Fitting a nanobody to a charged face of Maf

A surface crowded with charges is awkward to bind. Charged side chains are comfortable in water, and a binder that covers one must replace the interactions it takes away. The site here, on the septum formation inhibitor Maf from Selenomonas, mixes acids and bases with a few hydrophobic residues across strands and loops.

The target sequence, possibly a single domain of the protein: MEKAVPRDKTKGQTKQYDKTGGYDQAEKDFNSLDLEEGSVKDRTGERGKIKTGRLRDGREVNVREGSMEGHPTLEIINSKNSRTKIRYSD

The starting nanobody: QVQLQESGGGLVQAGGSLRLSCAKSGRTSSIDNMGWFRQAPGKEREFVAAIDWNDGRTNYADSVKGRFTILRDKGMNTAYLQMNSLEPEDTAVYYCAAEVLLGGSTVPYIFWGQGTQVTVSS

Computed backbone of the complex, before any changes:
């Protein structure tokens, strides 16, 4: 069982993690989050598919197929200055 | 408003070196990544290098690995591309790019500079 996203109470720091499985895994991890019903939106951005949603605790989440460095990314916005970010290689 | 300003381009002989700079200005915002792309005449724009703004991890196109180094100065909101052992095939317009999370946005946006010419002569 692969961990989706670790919980972290540290303020002011971005926590970053690496996984494999590309966008398929990133999307699965996004869908496994405890998202508020009806909050998920899909769209296409400059570098591919984007999904956004909101955790039941109010935090915003995105998953995107393309980042500038070329890896799919899942990101939880914890606060103004704190994010959890997972990058997905092949 | 986010703006990217490239500098440091120019003419250099093969085997030489150049250092490009890209400074981000505008509203206070969170940079996720900065990097460089290039476009030679008649070719598509291609990825060159990127650096993660938070942890400093880098990624390079195979054609530049070992010759180019991307660096960042978080305090100056500036990325640098050190280009060594330049070859005529490196001739291109080099574009700075940044992924920036704007206030009120939930997904970073990509902003582009206007480009700086690098010409490598034999």
């Amino acid at each position: 069982m692969e961990k989706a996203v670790p919980r972290d109470k540290t303020k002011g720091q971005t926590k970053q993690y690496d996984k494999t499985g590309g966008y398929d895994q990133a999307e699965k991890d996004f869908n496994s989050l405890d998202l508020e019903e009806g909050s998920v939106k899909d769209r296409t951005g400059e570098r591919g598919k984007i999904k956004t949603g909101r955790l039941r605790d109010g935090r915003e989440v995105n998953v995107r197929e393309g980042s500038m460095e070329g890896h799919p990314t899942l990101e939880i916005i914890n606060s103004k200055n704190s994010r959890t970010k997972i990058r997905y290689s092949d | 408003q986010v703006q990217l300003q490239e500098s440091g381009g120019g003419l250099v002989q093969a085997g030489g070196s150049l250092r490009l700079s890209c400074a981000k200005s505008g509203r206070t915002s969170s940079i996720d990544n900065m990097g460089w792309f290039r476009q030679a005449p008649g070719k598509e724009r291609e990825f060159v290098a990127a650096i993660d703004w938070n942890d400093g991890r880098t990624n390079y196109a195979d054609s530049v690995k070992g010759r180019f180094t991307i660096l960042r100065d978080k305090g100056m909101n500036t990325a640098y591309l050190q280009m060594n052992s330049l070859e005529p095939e490196d001739t291109a317009v080099y574009y700075c790019a940044a992924e920036v999370l704007l206030g009120g946005s939930t997904v970073p946006y990509i902003f582009w500079g206007q480009g700086t010419q690098v010409t490598v002569s034999s």

All structures and binding outcomes below come from computation, and none is a measurement. Numbering runs sequentially along each chain, without an antibody scheme. Mutations are always in the nanobody, and each candidate is built on and compared with the best design so far, initially the starting sequence.

1. Q: What does p.Asp32Asn do in CDR1, where Asp32 forms salt bridges with target Arg64 and Arg83 and lies near target Glu75? A: Predicted affinity decreases, and the complex cannot be modelled reliably. Asparagine keeps roughly the same shape, so the missing negative charge is the likely cause.

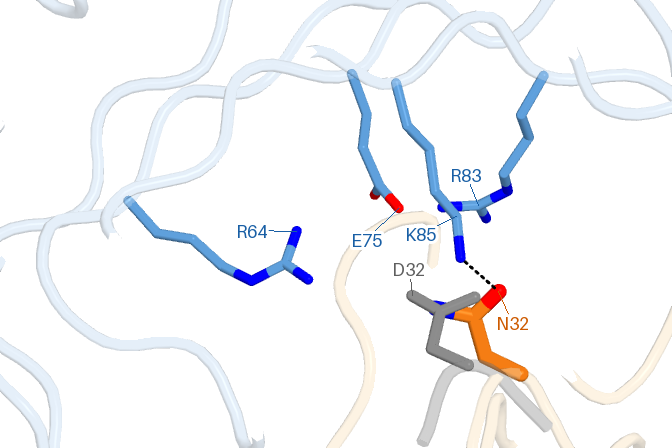
Position 32 in p.Asp32Asn beside target Arg64, Glu75, Arg83 and Lys85, with the old side chain gray, the new one orange and target residues blue. In every panel, a dashed line is a polar contact in that particular model; only those that persist from model to model count as bonds in the text.

2. Q: How does p.Asp32Arg fare, reversing the charge among those same neighbors? A: It is expected to hurt, and no dependable pose emerges. Arginine could pair with target Glu75, but repulsion from the surrounding bases probably outweighs that.

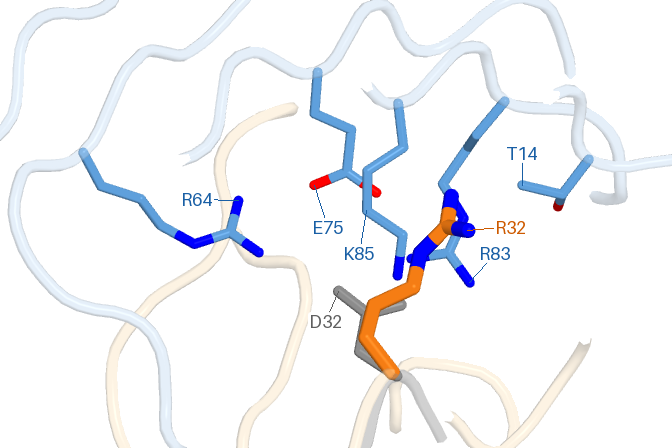
The p.Asp32Arg variant laid onto the earlier pose, near target Arg64, Glu75, Arg83 and Lys85.

3. Q: What about p.Asp32Ser + p.Ser105Asn, changing the salt-bridging aspartate and a CDR3 serine with no lasting target contact? A: The pair is predicted to impair binding and leaves the docking uncertain. Losing the acid again is a plausible reason, though the two effects cannot be separated.

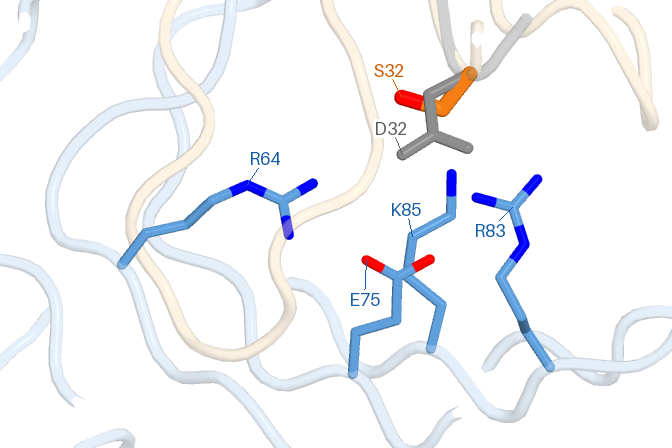
The p.Asp32Ser mutation laid onto the earlier pose, near target Arg64, Glu75, Arg83 and Lys85.

4. Q: Does p.Ser105Gln matter, given that Ser105 has no steady partner? A: Predicted affinity is essentially unchanged, and the starting design stays. Glutamine finds no partner either, suggesting that it simply sits in water.

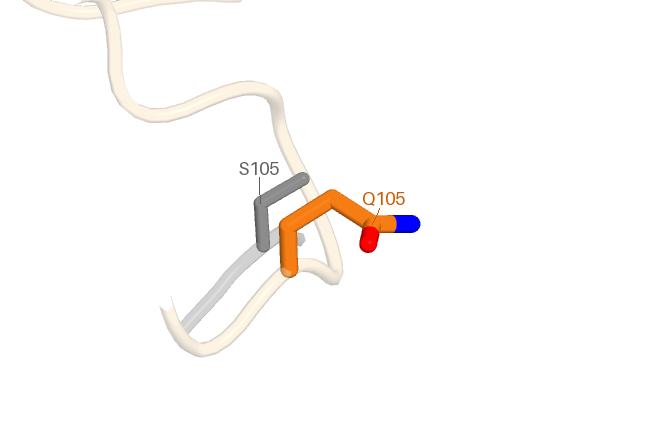
The p.Ser105Gln mutation, with no target residue close enough to draw.

5. Q: What if that unengaged serine turns hydrophobic, through p.Ser105Leu? A: This candidate is inferior by the score, with no trustworthy pose. Contacts do not explain why, although an exposed leucine may suit the loop less well than a polar residue.

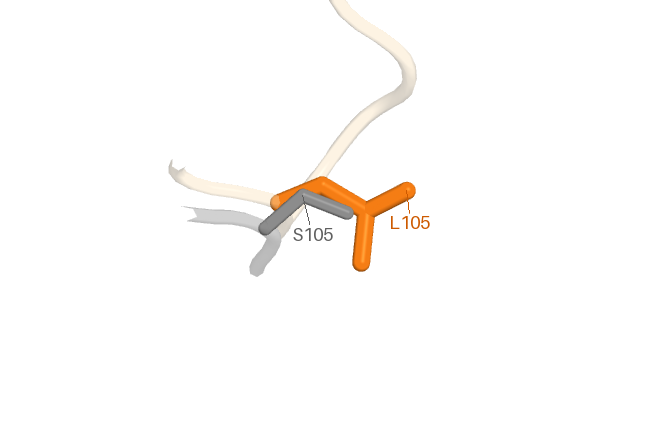
The p.Ser105Leu mutation, with no target residue within drawing range.

6. Q: What follows from p.Glu99Ser in CDR3, where Glu99 rests against target Ser67 and Met68 and hydrogen-bonds to the Met68 backbone? A: The mutation is expected to hurt, and the binding mode becomes unclear. Serine is probably too short to keep those contacts.

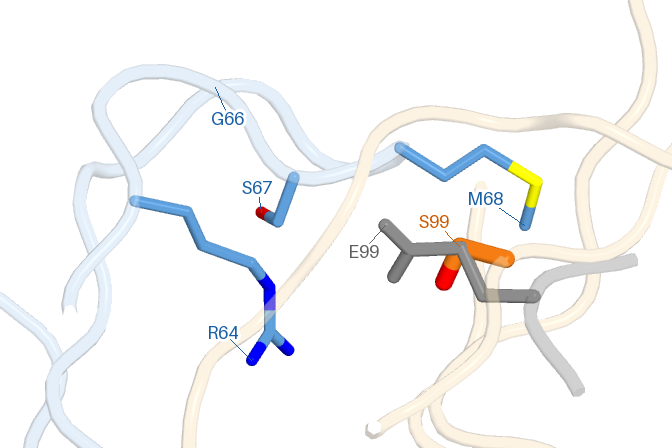
The p.Glu99Ser variant laid onto the earlier pose, near target Arg64, Ser67 and Met68.

7. Q: What does p.Asp55Glu do in CDR2, where Asp55 only grazes target Gln16? A: Predicted affinity increases, making this the best design so far. Glu55 lies against Gln16 and hydrogen-bonds to it, plausibly helped by its extra methylene. Elsewhere, nanobody Thr106 gains contacts with target Ile77 and Arg83, while Asp32 loses its bridges to Arg64 and Arg83, so the benefit may not be purely local.

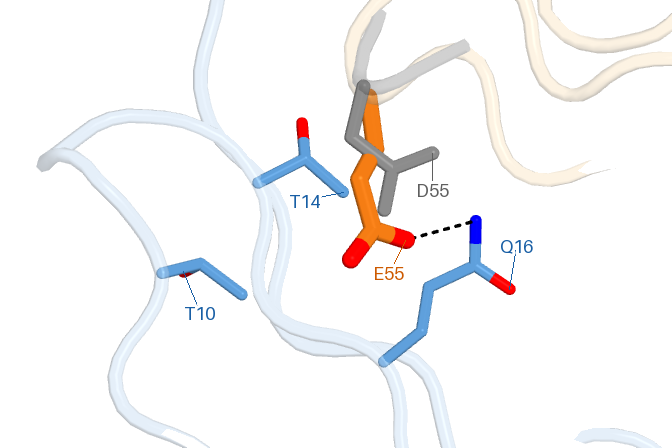
The p.Asp55Glu mutation near target Thr10, Thr14 and Gln16, with the old binder laid onto the new pose.

8. Q: How does p.Glu55Asp + p.Leu101Ile + p.Val107Ser compare, when Glu55 touches target Gln16, Leu101 touches target Arg83, and Val107 touches target Ile50 and Asn62? A: It is predicted to impair binding and is dropped. The pose shifts: Asp55 still bonds to Gln16, Ile101 only skims its neighbors, and Ser107 hydrogen-bonds to target Arg43. Asp32 regains its earlier bridges. Looser CDR3 packing may be responsible, but no mutation can be singled out.

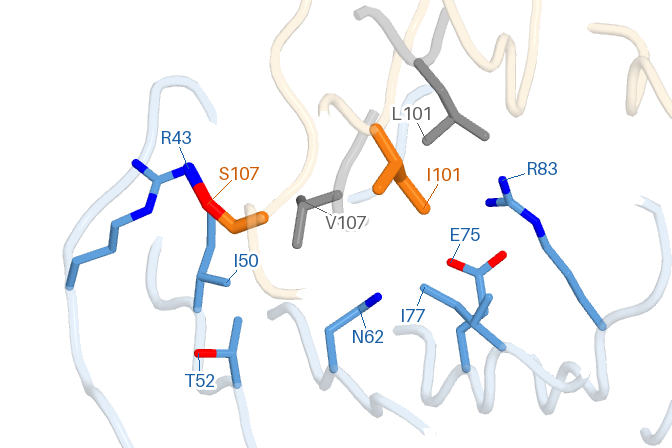
The p.Val107Ser and p.Leu101Ile mutations among target Arg43, Ile50, Asn62, Ile77 and Arg83.

9. Q: What comes of p.Ala98Val + p.Ile110Glu in CDR3, where Ala98 brushes target Met68 and Ile110 leans on target Arg47? A: Predicted affinity decreases, and the nanobody has no reliable placement. Either mutation, or both, could be the cause.

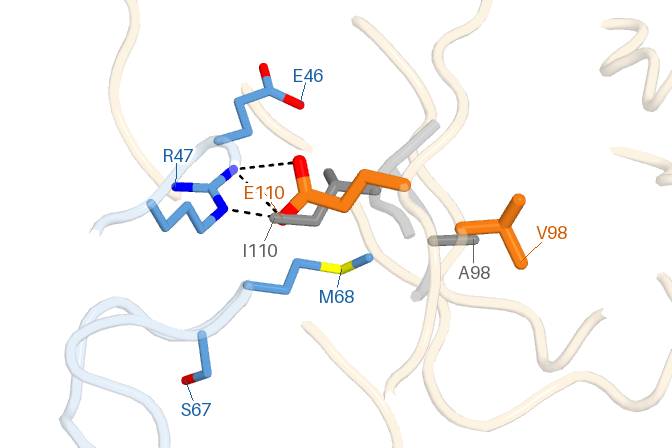
The p.Ile110Glu and p.Ala98Val mutations near target Glu46, Arg47, Ser67 and Met68.

10. Q: And p.Ile110Glu alone, replacing the isoleucine against target Arg47 with an acid? A: It is inferior by the score, again without a convincing pose. Glutamate could pair with arginine, but in this background that apparently fails to make up for the isoleucine's packing.

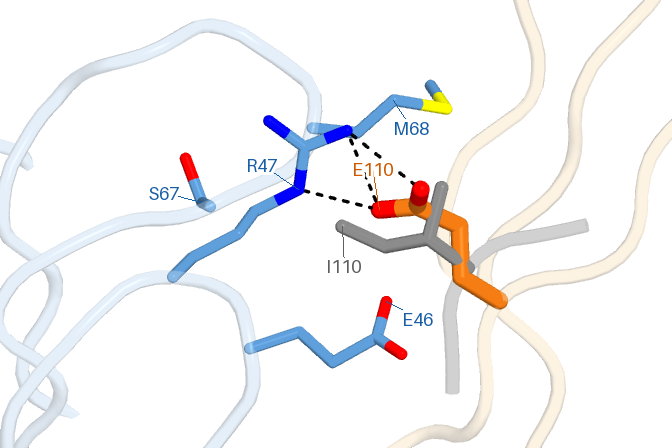
The p.Ile110Glu mutation near target Glu46, Arg47, Ser67 and Met68.

11. Q: What happens with p.Arg57Tyr + p.Ile110Glu, given that CDR2's Arg57 touches target Gln16 and pairs with target Asp18, while Ile110 touches target Arg47? A: Predicted affinity decreases sharply, and the pose is unresolved. The drop exceeds that of p.Ile110Glu alone, suggesting that tyrosine cannot replace the arginine and its salt bridge.

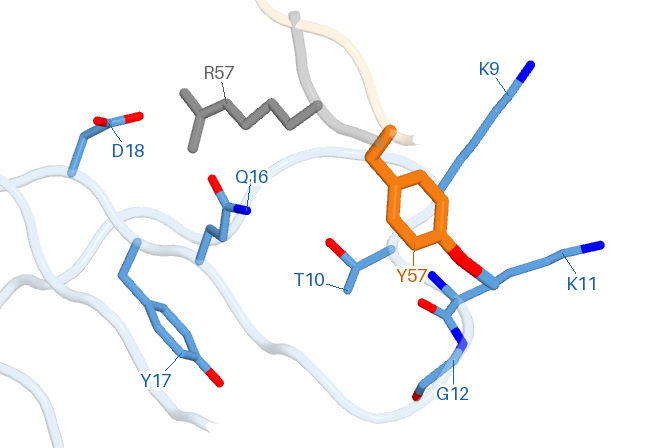
The p.Arg57Tyr mutation near target Thr10, Lys11, Gln16 and Asp18.

12. Q: Where does p.Asp32Arg + p.Ala50Asn lead, now that Asp32 bridges to target Lys85, still near target Glu75, and Ala50 sits against target Glu69? A: It is expected to hurt badly, and no credible complex forms in the model. Arginine again faces a basic patch, and asparagine may add crowding, though it is never tested alone.

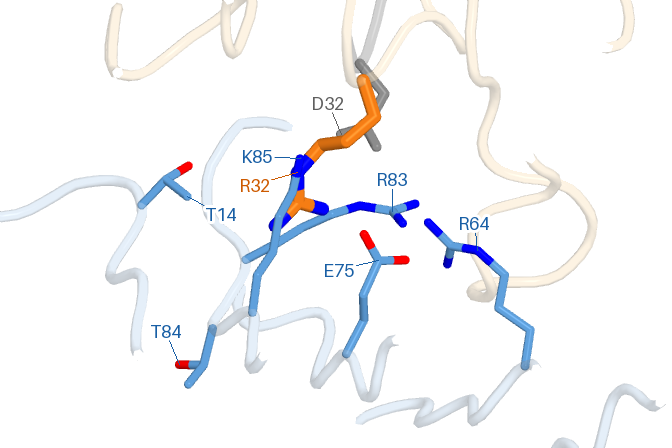
The p.Asp32Arg mutation laid onto the earlier pose, near target Arg64, Glu75, Arg83 and Lys85.

13. Q: What does p.Ala98Val do by itself, where alanine just brushes target Met68? A: It is predicted to impair binding greatly, leaving the docking in doubt. So faint a contact explains little; the branched side chain may disturb the base of CDR3 in this background.

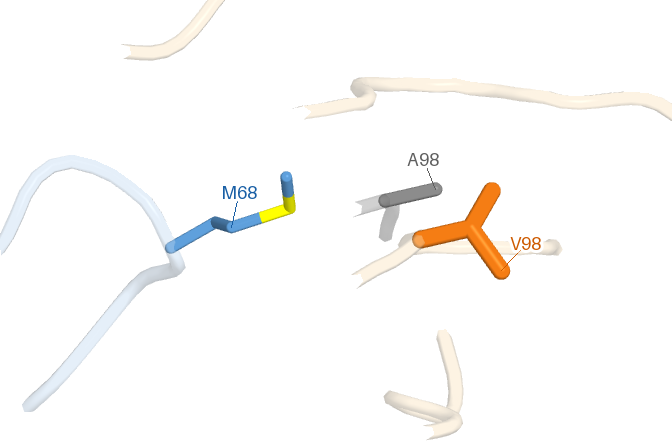
The p.Ala98Val mutation near target Met68.

14. Q: How does p.Asn33Asp + p.Ile110Glu fare, when CDR1's Asn33 touches target Met68 and hydrogen-bonds to target Glu69, and Ile110 touches target Arg47? A: The pair is expected to help, and both mutations join Glu55 in the best design so far. Asp33 forms salt bridges with target Lys85 and Arg87, while Glu110 pairs with Arg47 and rests against it and Met68. Nanobody Asp32 also recovers its bridge to target Arg83. Since p.Ile110Glu alone is unfavorable, Asp33 probably supplies the gain or enables Glu110 to contribute.

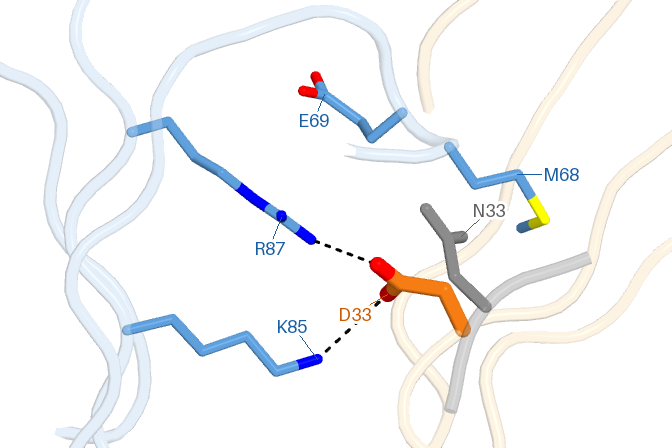
The p.Asn33Asp mutation among target Met68, Glu69, Lys85 and Arg87.

15. Q: What about p.Thr28Ile + p.Ala98Val + p.Tyr109Asp, where Thr28 grazes target Lys80, Ala98 grazes target Met68, and Tyr109 has no steady partner? A: Predicted affinity increases greatly, and all three are carried forward. Their own contacts do not explain it: Ile28 and Asp109 hold nothing steadily, and Val98 still only grazes Met68. However, framework residues Phe37 and Trp112 now lie against target Arg47, hinting at a reseated interface, while Asp33 loses target Lys85. No single mutation can take the credit, and the contrast with candidate 13 suggests that Val98 depends on its context.

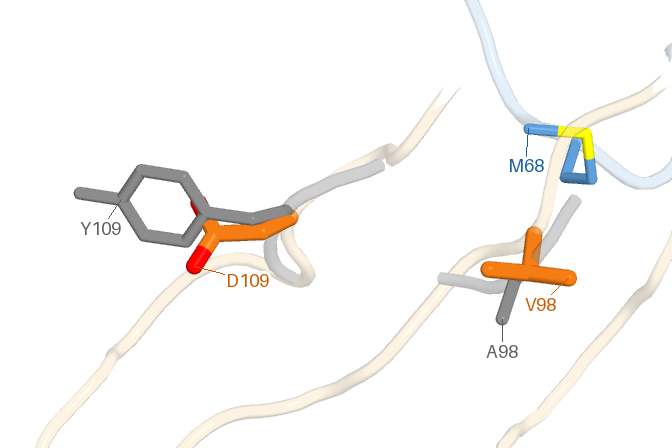
The p.Ala98Val and p.Tyr109Asp mutations, with target Met68.

16. Q: What is the effect of p.Asn59Thr in CDR2, where Asn59 hydrogen-bonds to the backbone of target Glu69? A: The candidate is far inferior by the score and is set aside. Threonine still touches and hydrogen-bonds to Glu69, but the backbone bond is gone. That particular geometry may need asparagine's longer reach.

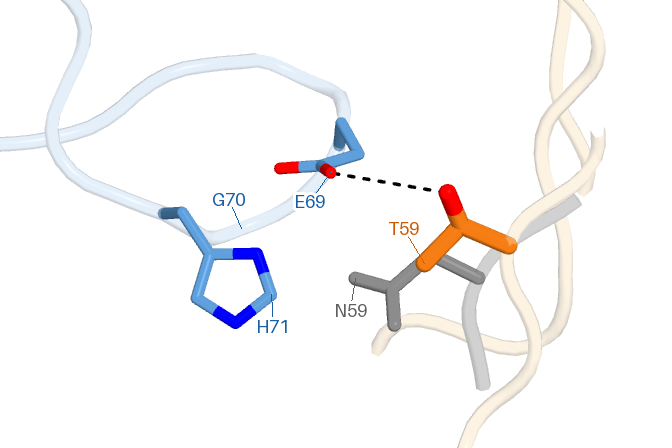
The p.Asn59Thr mutation beside target Glu69, Gly70 and His71.

17. Q: What does p.Glu55His + p.Leu101Glu do, with Glu55 now touching target Thr10 and bonding to the target's Gly12 backbone, and Leu101 resting on target Ile77 and Arg83 while its backbone bonds to target Lys80? A: Predicted affinity decreases steeply, and neither mutation is kept. His55 retains Thr10 but loses the backbone bond. Glu101 bridges to target Arg83 and Lys85, yet gives up Ile77 and Lys80 and approaches target Glu75, while nanobody Asp32 loses Arg83. The new acid may merely compete with an existing one, though either mutation could drive the loss.

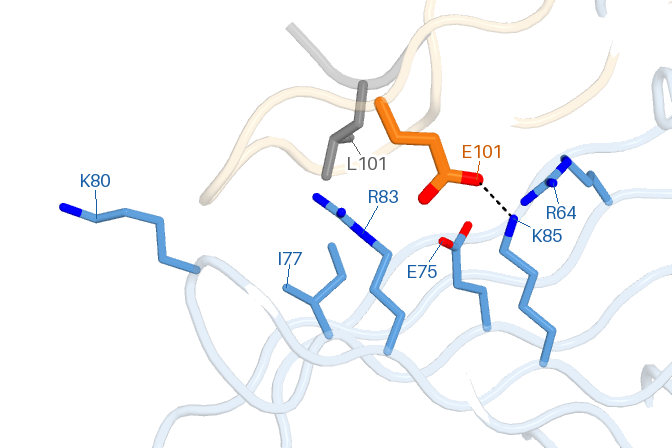
The p.Leu101Glu mutation among target Glu75, Ile77, Lys80, Arg83 and Lys85.

The overall best is candidate 15, carrying p.Thr28Ile + p.Asn33Asp + p.Asp55Glu + p.Ala98Val + p.Tyr109Asp + p.Ile110Glu. Its interface is modelled confidently, and its predicted affinity is far above that of the start.

Its sequence: QVQLQESGGGLVQAGGSLRLSCAKSGRISSIDDMGWFRQAPGKEREFVAAIDWNEGRTNYADSVKGRFTILRDKGMNTAYLQMNSLEPEDTAVYYCAVEVLLGGSTVPDEFWGQGTQVTVSS

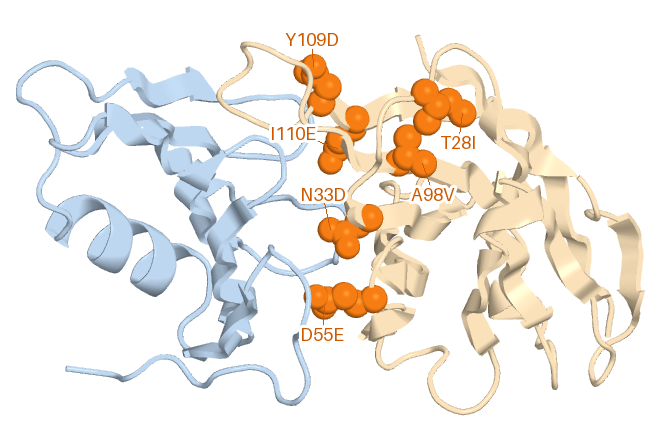
The whole final complex, with the target pale blue, the nanobody pale orange and side chains that differ from the start as orange spheres.

What does this target want? The predictions favor acids facing its basic residues: nanobody Asp32 against target Arg83 and Lys85, Asp33 against Arg87, Glu99 against Arg64 and, in combination with Asp33, Glu110 against Arg47. In CDR2 they favor a base at 57 for target Asp18, and polar side chains that reach the target's backbone, Glu55 at Gly12 and Asn59 at Glu69.

The favored design also keeps nonpolar packing, with nanobody Leu101 on target Ile77, Val107 on target Ile50, and framework Phe37 and Trp112 on target Arg47. Target Met68 is surrounded by nanobody Asp33, Phe37, Ala97, Glu99 and Glu110.

The predictions argue against neutral or positive residues at nanobody position 32, serine at 99, threonine at 59 and leucine at 105. They also caution against trading packing for extra salt bridges, and against judging Val98 or Glu110 apart from the sequence around them.